The target is a DUF4926 domain-containing protein from Chitinophagales, or possibly one domain of it: MYLYYSLPNMIKALERVYLLEDLTGTAFVKGDVGTVVAVYPNQKGYEVEFFALDGTSLGVETVLAHQVQSANGIKKVLHIDIAA

The starting binder is a nanobody, numbered sequentially along its chain: QVQLQESGGGTVQPGGSLKLSCSAAPEPNTIINIMGWFRQAPGQEREFVAGISIRAGRTYYADSVKGRFTISRDNAMNAVYLQMNSVKAEDTAVYYCAAPAVRRTGGERIYKLYWGQGTQVTVSS

Predicted starting complex, target first:
Amino acid sequence: MYLYYSLPNMIKALERVYLLEDLTGTAFVKGDVGTVVAVYPNQKGYEVEFFALDGTSLGVETVLAHQVQSANGIKKVLHIDIAA
Amino acid sequence: QVQLQESGGGTVQPGGSLKLSCSAAPEPNTIINIMGWFRQAPGQEREFVAGISIRAGRTYYADSVKGRFTISRDNAMNAVYLQMNSVKAEDTAVYYCAAPAVRRTGGERIYKLYWGQGTQVTVSS
Repeated sequence: MYLYYSLPNMIKALERVYLLEDLTGTAFVKGDVGTVVAVYPNQKGYEVEFFALDGTSLGVETVLAHQVQSANGIKKVLHIDIAA
Repeated sequence: QVQLQESGGGTVQPGGSLKLSCSAAPEPNTIINIMGWFRQAPGQEREFVAGISIRAGRTYYADSVKGRFTISRDNAMNAVYLQMNSVKAEDTAVYYCAAPAVRRTGGERIYKLYWGQGTQVTVSS
């Protein structure tokens, strides 16, 4: 449960996000990057479209707000296409 | 640097129609998966209007425009369009094309949301 509402750094539509944990029941795992395509009214969650490195859509999943973080402002290499 | 160019803005009567266009110039080492439209009325925050996944063709709409606006793409022209029908006074705003992109630079990924310059739509009686 959220303790605060209407925070200034809310994730918005078309913002890039990455998973903070695996999404149970899907093929998506911690570190996978997606694009927000819908924001729920209470800001408790999002719909996120995931893409392969070549731009192919891997589908849309619903995530809870705690399961993602904005990729904006990241200064380090994010998890993507790591060998092994 | 991704460059987005909008066109098609103007004045339209309530209940009328208008079509906006946005083209994206190609940029090396840069992937754009979704393009969309935002709008900003005076004194308001910029708000999402519509988006389209370029390869899959999936479309997304804000509730306030569902059934009235249609987003589409032209793969041959690298362009997206916003068909605005049944326009209302509250649709008056500057409309911005937007593209979240990822640029590969060495071993890093840079995620940035790119914006066009904006095109004014005015709904007036």

The site spans several target strands and loops. Hydrophobic Leu14, Val33, Val37 and Phe51 lie among polar Thr35 and charged Arg16 and Glu49. All structures and binding effects here are computational predictions, not measurements. Every mutation is in the nanobody, and each mutant is compared with the reference, the best design so far.

What does p.Ile31Gln+p.Gly36Glu do in CDR1? It gives a large predicted loss. Ile31 only grazes the target's Arg16 and Leu53, and Gly36 its Leu14. The mutant cannot be placed reliably, though a charge beside that leucine may be unwelcome.

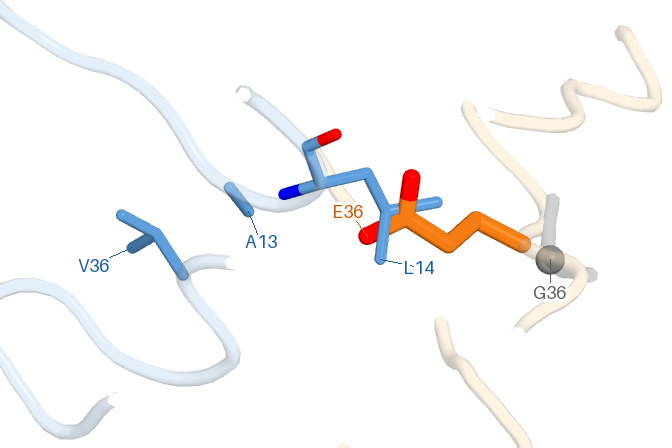
p.Gly36Glu overlaid on the earlier pose near target Ala13, Leu14 and Val36, with the old side chain gray, the new one orange and target residues blue. Each close-up shows one of several predicted models, with close polar atoms joined by dashes; the text goes by what most predictions agree on, which may be fewer bonds.

How does p.Gly36Ser+p.Tyr111His+p.Leu113Ile fare? It comes out behind in the prediction, with no dependable pose. Positions 36 and 113 originally just brush the target's Leu14, whereas CDR3's Tyr111 rests against its Arg16, Val33 and Ala71. A smaller, more polar ring may cover that patch less well.

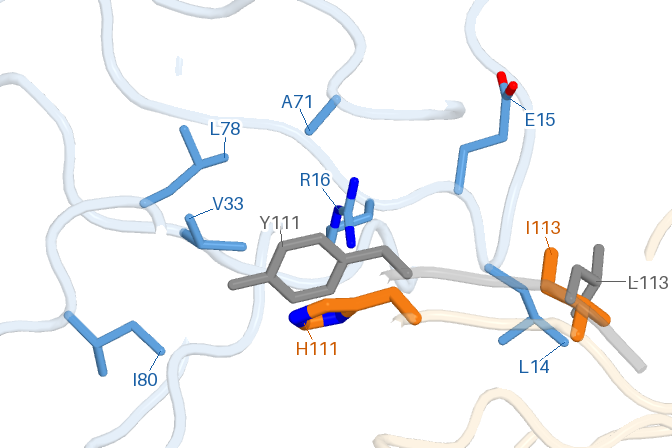
p.Tyr111His and p.Leu113Ile with target Leu14, Arg16, Val33 and Ala71.

What about p.Tyr60Leu+p.Pro100Ala+p.Tyr111Gly? This is expected to hurt badly. In the reference, CDR2's Tyr60 touches the target's Val37 and hydrogen-bonds to its Glu49, while CDR3's Pro100 sits against its Leu14. These two and Tyr111 all shrink, and no convincing pose remains to separate their effects.

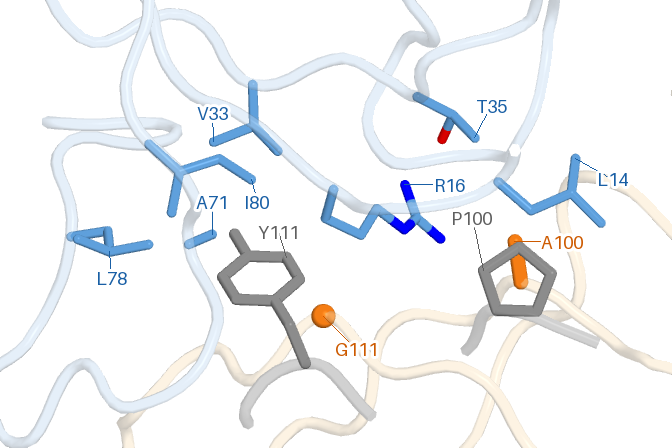
p.Tyr111Gly and p.Pro100Ala overlaid on the earlier pose near target Leu14, Arg16 and Val33.

Does the site accept p.Ile34Trp+p.Arg55His+p.Pro100Leu? The predicted loss is large, and the mutant's placement is uncertain. CDR1's Ile34 originally nestles against the target's Thr35 and Phe51, and CDR2's Arg55 hydrogen-bonds to its Thr56 and Asp54 backbone. Tryptophan may crowd, histidine may fall short, and leucine gives up proline's rigidity.

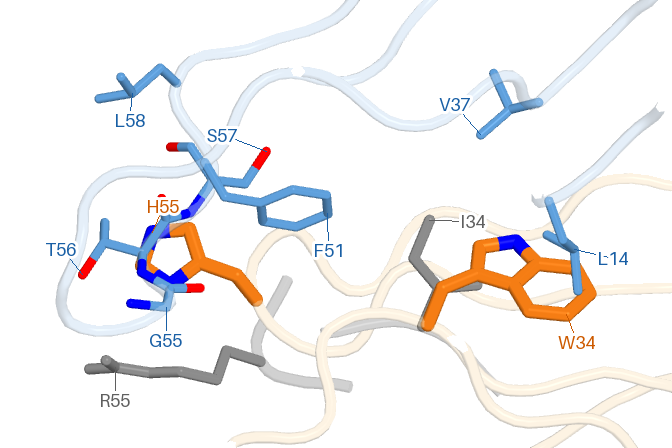
p.Arg55His and p.Ile34Trp overlaid on the earlier pose near target Phe51, Gly55 and Thr56.

What happens with p.Lys112Gly in CDR3? It is expected to help, and becomes the reference. The lysine has no consistent target contact, and glycine only skims the target's Asn72. That explains little, though glycine may let the loop settle more easily.

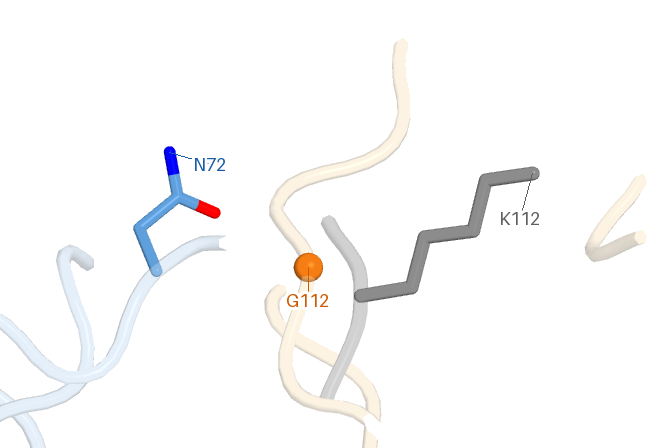
p.Lys112Gly beside target Asn72.

How does p.Asn33Glu+p.Leu113Ile compare? It comes out ahead in the prediction and is carried forward. In CDR1, Asn33 simply leans on the target's Phe51. Glu33 keeps that contact and adds a salt bridge to the target's Arg16 and a hydrogen bond to its Thr35. Ile113 remains peripheral, so the glutamate is the likelier cause, although it is not tested alone.

CDR3's contacts change too. The backbones of Ala101 and Gly112 now hydrogen-bond to the target's Arg16, and Pro100 reaches its Thr35, while Tyr111 lets go of its Ala71 and Gly73.

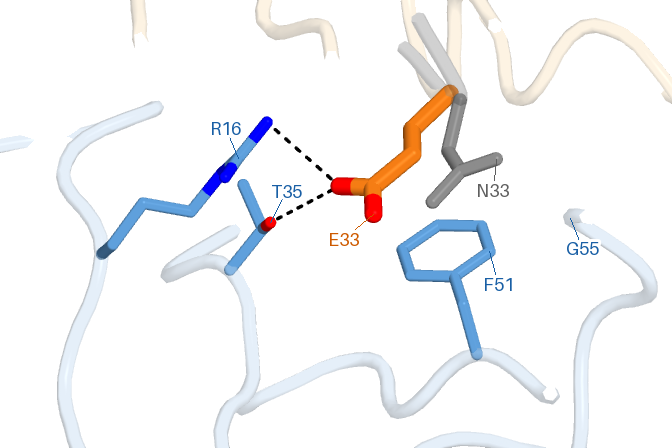
p.Asn33Glu with target Arg16, Thr35 and Phe51.

What is the effect of p.Ile34Val+p.Val102Ala+p.Tyr111Asn? A predicted loss. Val34 keeps the isoleucine's partners, and position 102 stays marginal. Asn111 trades the tyrosine's packing on target Arg16 and Val33 for contact with Ala71 and a hydrogen bond to the Ile74 backbone. The binder's Glu33 and Pro100 also lose the target's Thr35, and framework Glu45 loses its salt bridge to target Lys12. The missing ring is a plausible cause.

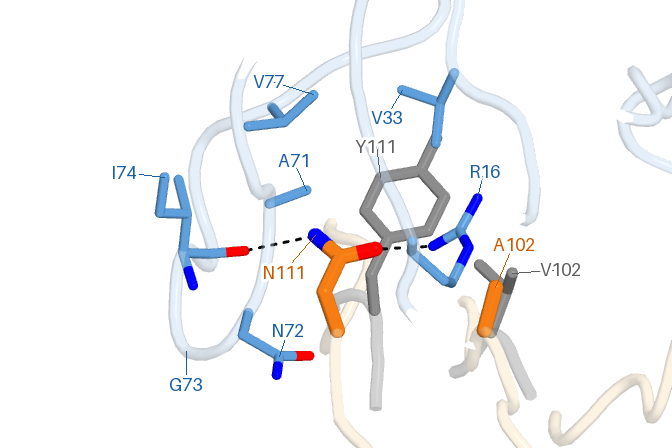
p.Tyr111Asn and p.Val102Ala with target Arg16, Val33, Ala71 and Ile74.

And p.Ile34Leu+p.Arg55Phe+p.Ile110Ala? This mutant falls far behind in the prediction. Leu34 no longer reaches the target's Leu14. Phe55 lies against the target's Gly55 but cannot replace arginine's hydrogen bond to the Asp54 backbone. CDR3 position 110 makes little contact either way. The bond from Glu33 to target Thr35 also goes, so both shape and polar pairing may suffer.

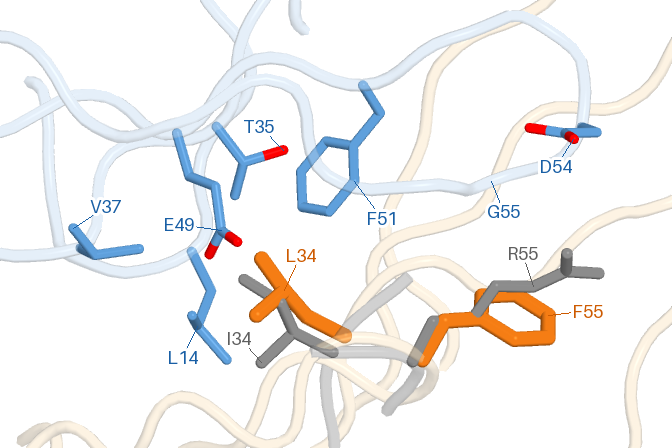
p.Ile34Leu and p.Arg55Phe with target Leu14, Thr35, Phe51, Asp54 and Gly55.

Where does p.Arg55Gly+p.Ala101Glu land? It is expected to hurt considerably. Gly55 loses touch with the target, and Glu101 forfeits alanine's backbone hydrogen bond to target Arg16 without forming a salt bridge. The binder's Glu33 and Pro100 lose the target's Thr35, and its Arg109 leaves target Leu53. Placing an acid near an arginine does not guarantee that they pair.

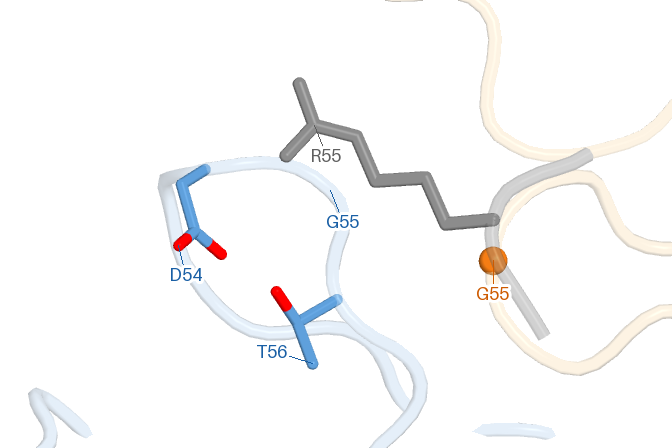
p.Arg55Gly with target Asp54, Gly55 and Thr56.

Does p.Gly107Lys in CDR3 matter? The prediction is essentially unchanged, and the reference stays. Glycine brushes the target's Leu78 and lysine its His79 and Ile80, so neither appears to contribute much.

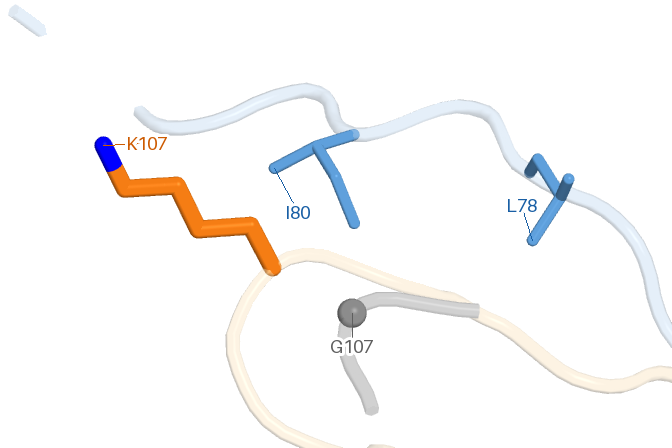
p.Gly107Lys near target Leu78 and Ile80.

What comes of p.Arg58Glu+p.Gly107Arg? The pair is expected to hurt. CDR2's Arg58 forms a salt bridge with the target's Glu49, whereas Glu58 brings a like charge and holds no lasting contact. Arg107 finds no partner either. Since lysine at 107 is neutral, the charge reversal is the stronger suspect.

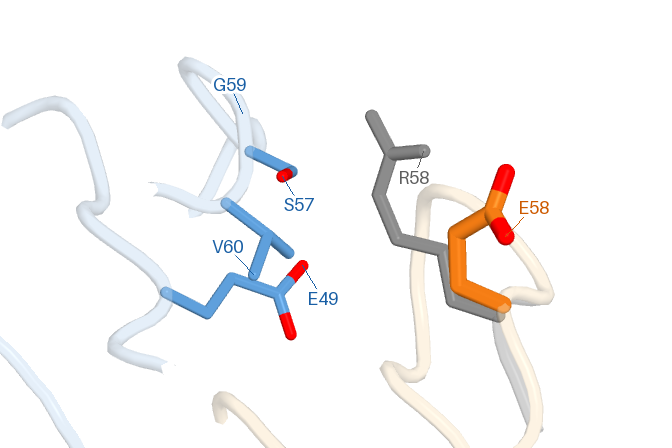
p.Arg58Glu with target Glu49, Ser57 and Val60.

What does p.Tyr60Leu do by itself? It produces a large predicted loss and no trustworthy pose. Leucine is hydrophobic enough for the target's Val37, but it lacks both the flat ring and the hydroxyl that bonds to target Glu49.

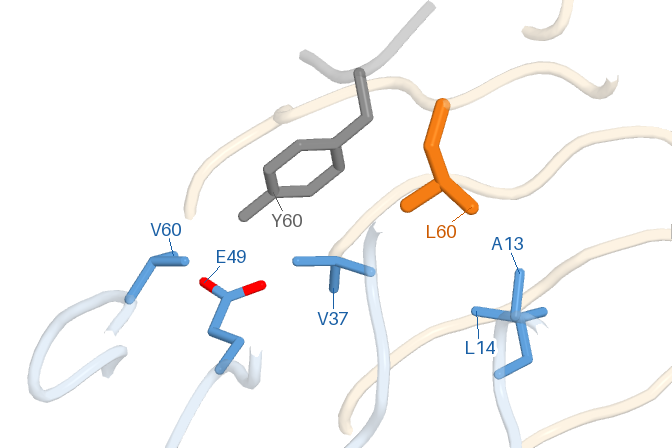
p.Tyr60Leu with target Val37, Glu49 and Val60.

How about p.Tyr60His? It comes out behind in the prediction, though less severely than leucine. Histidine preserves both contacts, with target Val37 and Glu49. Nearby, the binder's Ser53 gives up its hydrogen bond to Glu49 and touches the target's Phe51 instead. A polar ring seems a partial substitute, with tyrosine's reach better suited to this cluster.

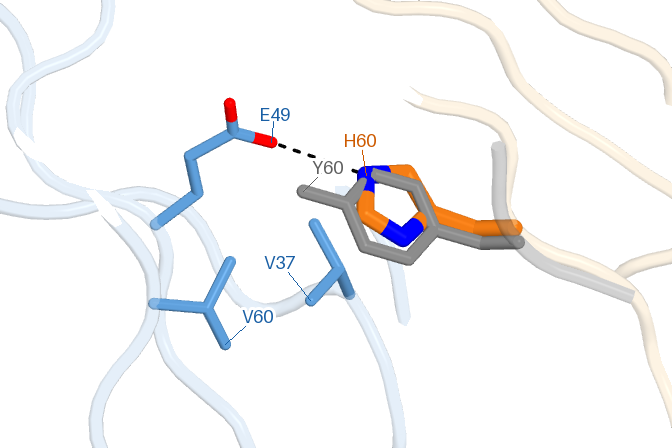
p.Tyr60His with target Val37, Glu49 and Val60.

What follows from p.Ser53Arg in CDR2? The predicted loss is large. Arg53 replaces serine's hydrogen bond to the target's Glu49 with a salt bridge, but the binder's Arg58 loses its own bridge to that acid. Glu33 and Pro100 also part from target Thr35. The long side chain appears to compete with its neighbors.

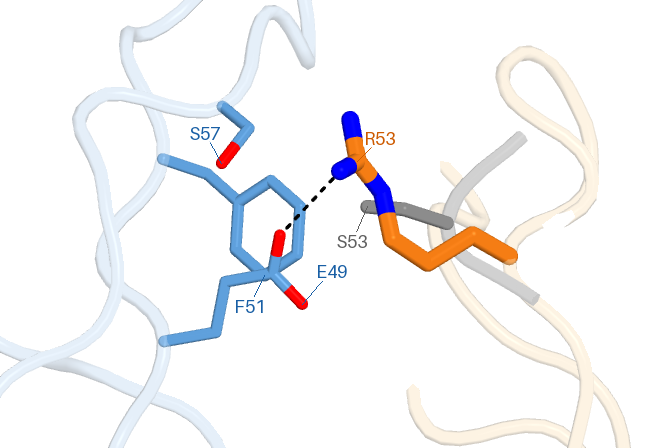
p.Ser53Arg with target Glu49, Phe51 and Ser57.

What does p.Pro100Lys+p.Ile110Pro do to CDR3? It trails far behind in the prediction and has no reliable pose. Pro100 fits against the target's Leu14 and Thr35, while Ile110 merely grazes its Lys75. Lysine brings charge to a largely nonpolar contact, and relocating a proline may reshape the loop.

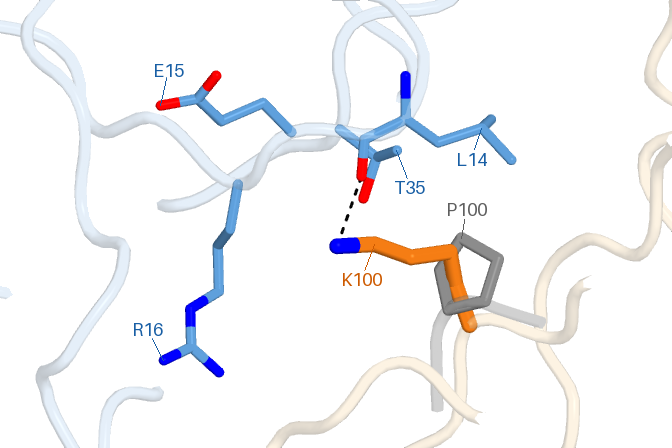
p.Pro100Lys with target Leu14, Arg16 and Thr35.

How does p.Ile31Thr+p.Thr105Arg+p.Ile110Val turn out? It is a predicted gain and becomes the reference. Thr31 exchanges isoleucine's packing on target Asp54 for light contact with that loop. In CDR3, Val110 stays marginal, and position 105 goes from having no partner to placing a positive charge near target Lys76. These contacts do not explain the gain.

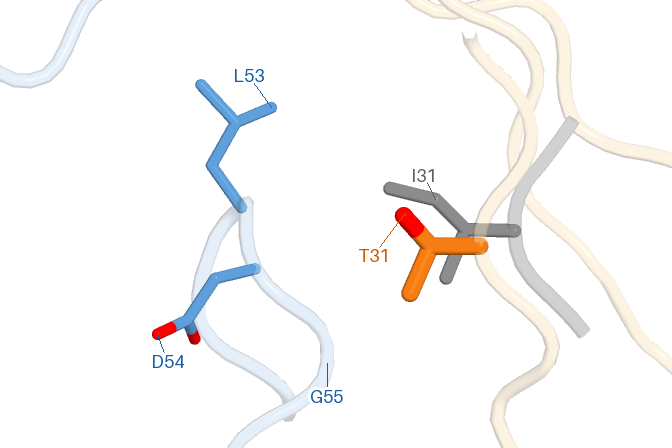
p.Ile31Thr with target Leu53, Asp54 and Gly55.

The best design overall carries p.Ile31Thr+p.Asn33Glu+p.Thr105Arg+p.Ile110Val+p.Lys112Gly+p.Leu113Ile. It comes out far ahead of the start in the prediction, with moderate confidence in its interface: QVQLQESGGGTVQPGGSLKLSCSAAPEPNTTIEIMGWFRQAPGQEREFVAGISIRAGRTYYADSVKGRFTISRDNAMNAVYLQMNSVKAEDTAVYYCAAPAVRRRGGERVYGIYWGQGTQVTVSS

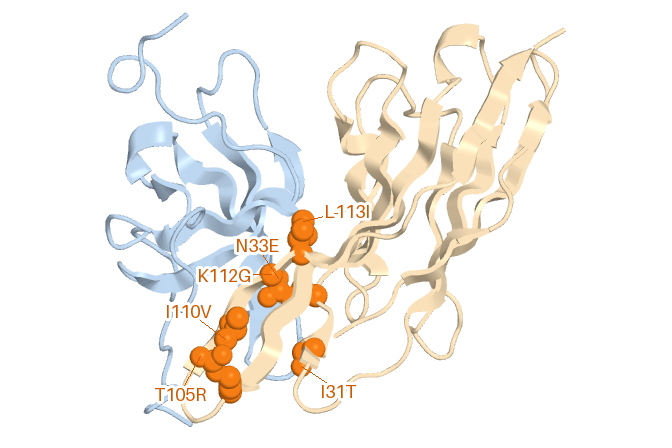
The final complex, with the target pale blue, the binder pale orange and side chains that differ from the start as orange spheres.

The predictions favor a binder that satisfies two charged target residues. Around the target's Glu49, they favor tyrosine at binder position 60, a small serine at 53 and probably arginine at 58. Around the target's Arg16, they favor glutamate at 33, which also bonds to target Thr35, with Ala101 and Gly112 offering backbone hydrogen bonds.

The packing comes from the binder's Ile34 and Pro100 against target Leu14 and Thr35, framework Phe38 and Phe48 against Leu14, and Tyr111 against target Arg16, Val33 and Val77. Keeping Ile34, Arg55, Pro100 and Tyr111 looks prudent, although they change only in combinations. Position 107 tolerates lysine. The predictions argue against bulk at 53, replacing the tyrosine at 60, an acid facing the target's Glu49, and any new salt bridge that displaces an existing network.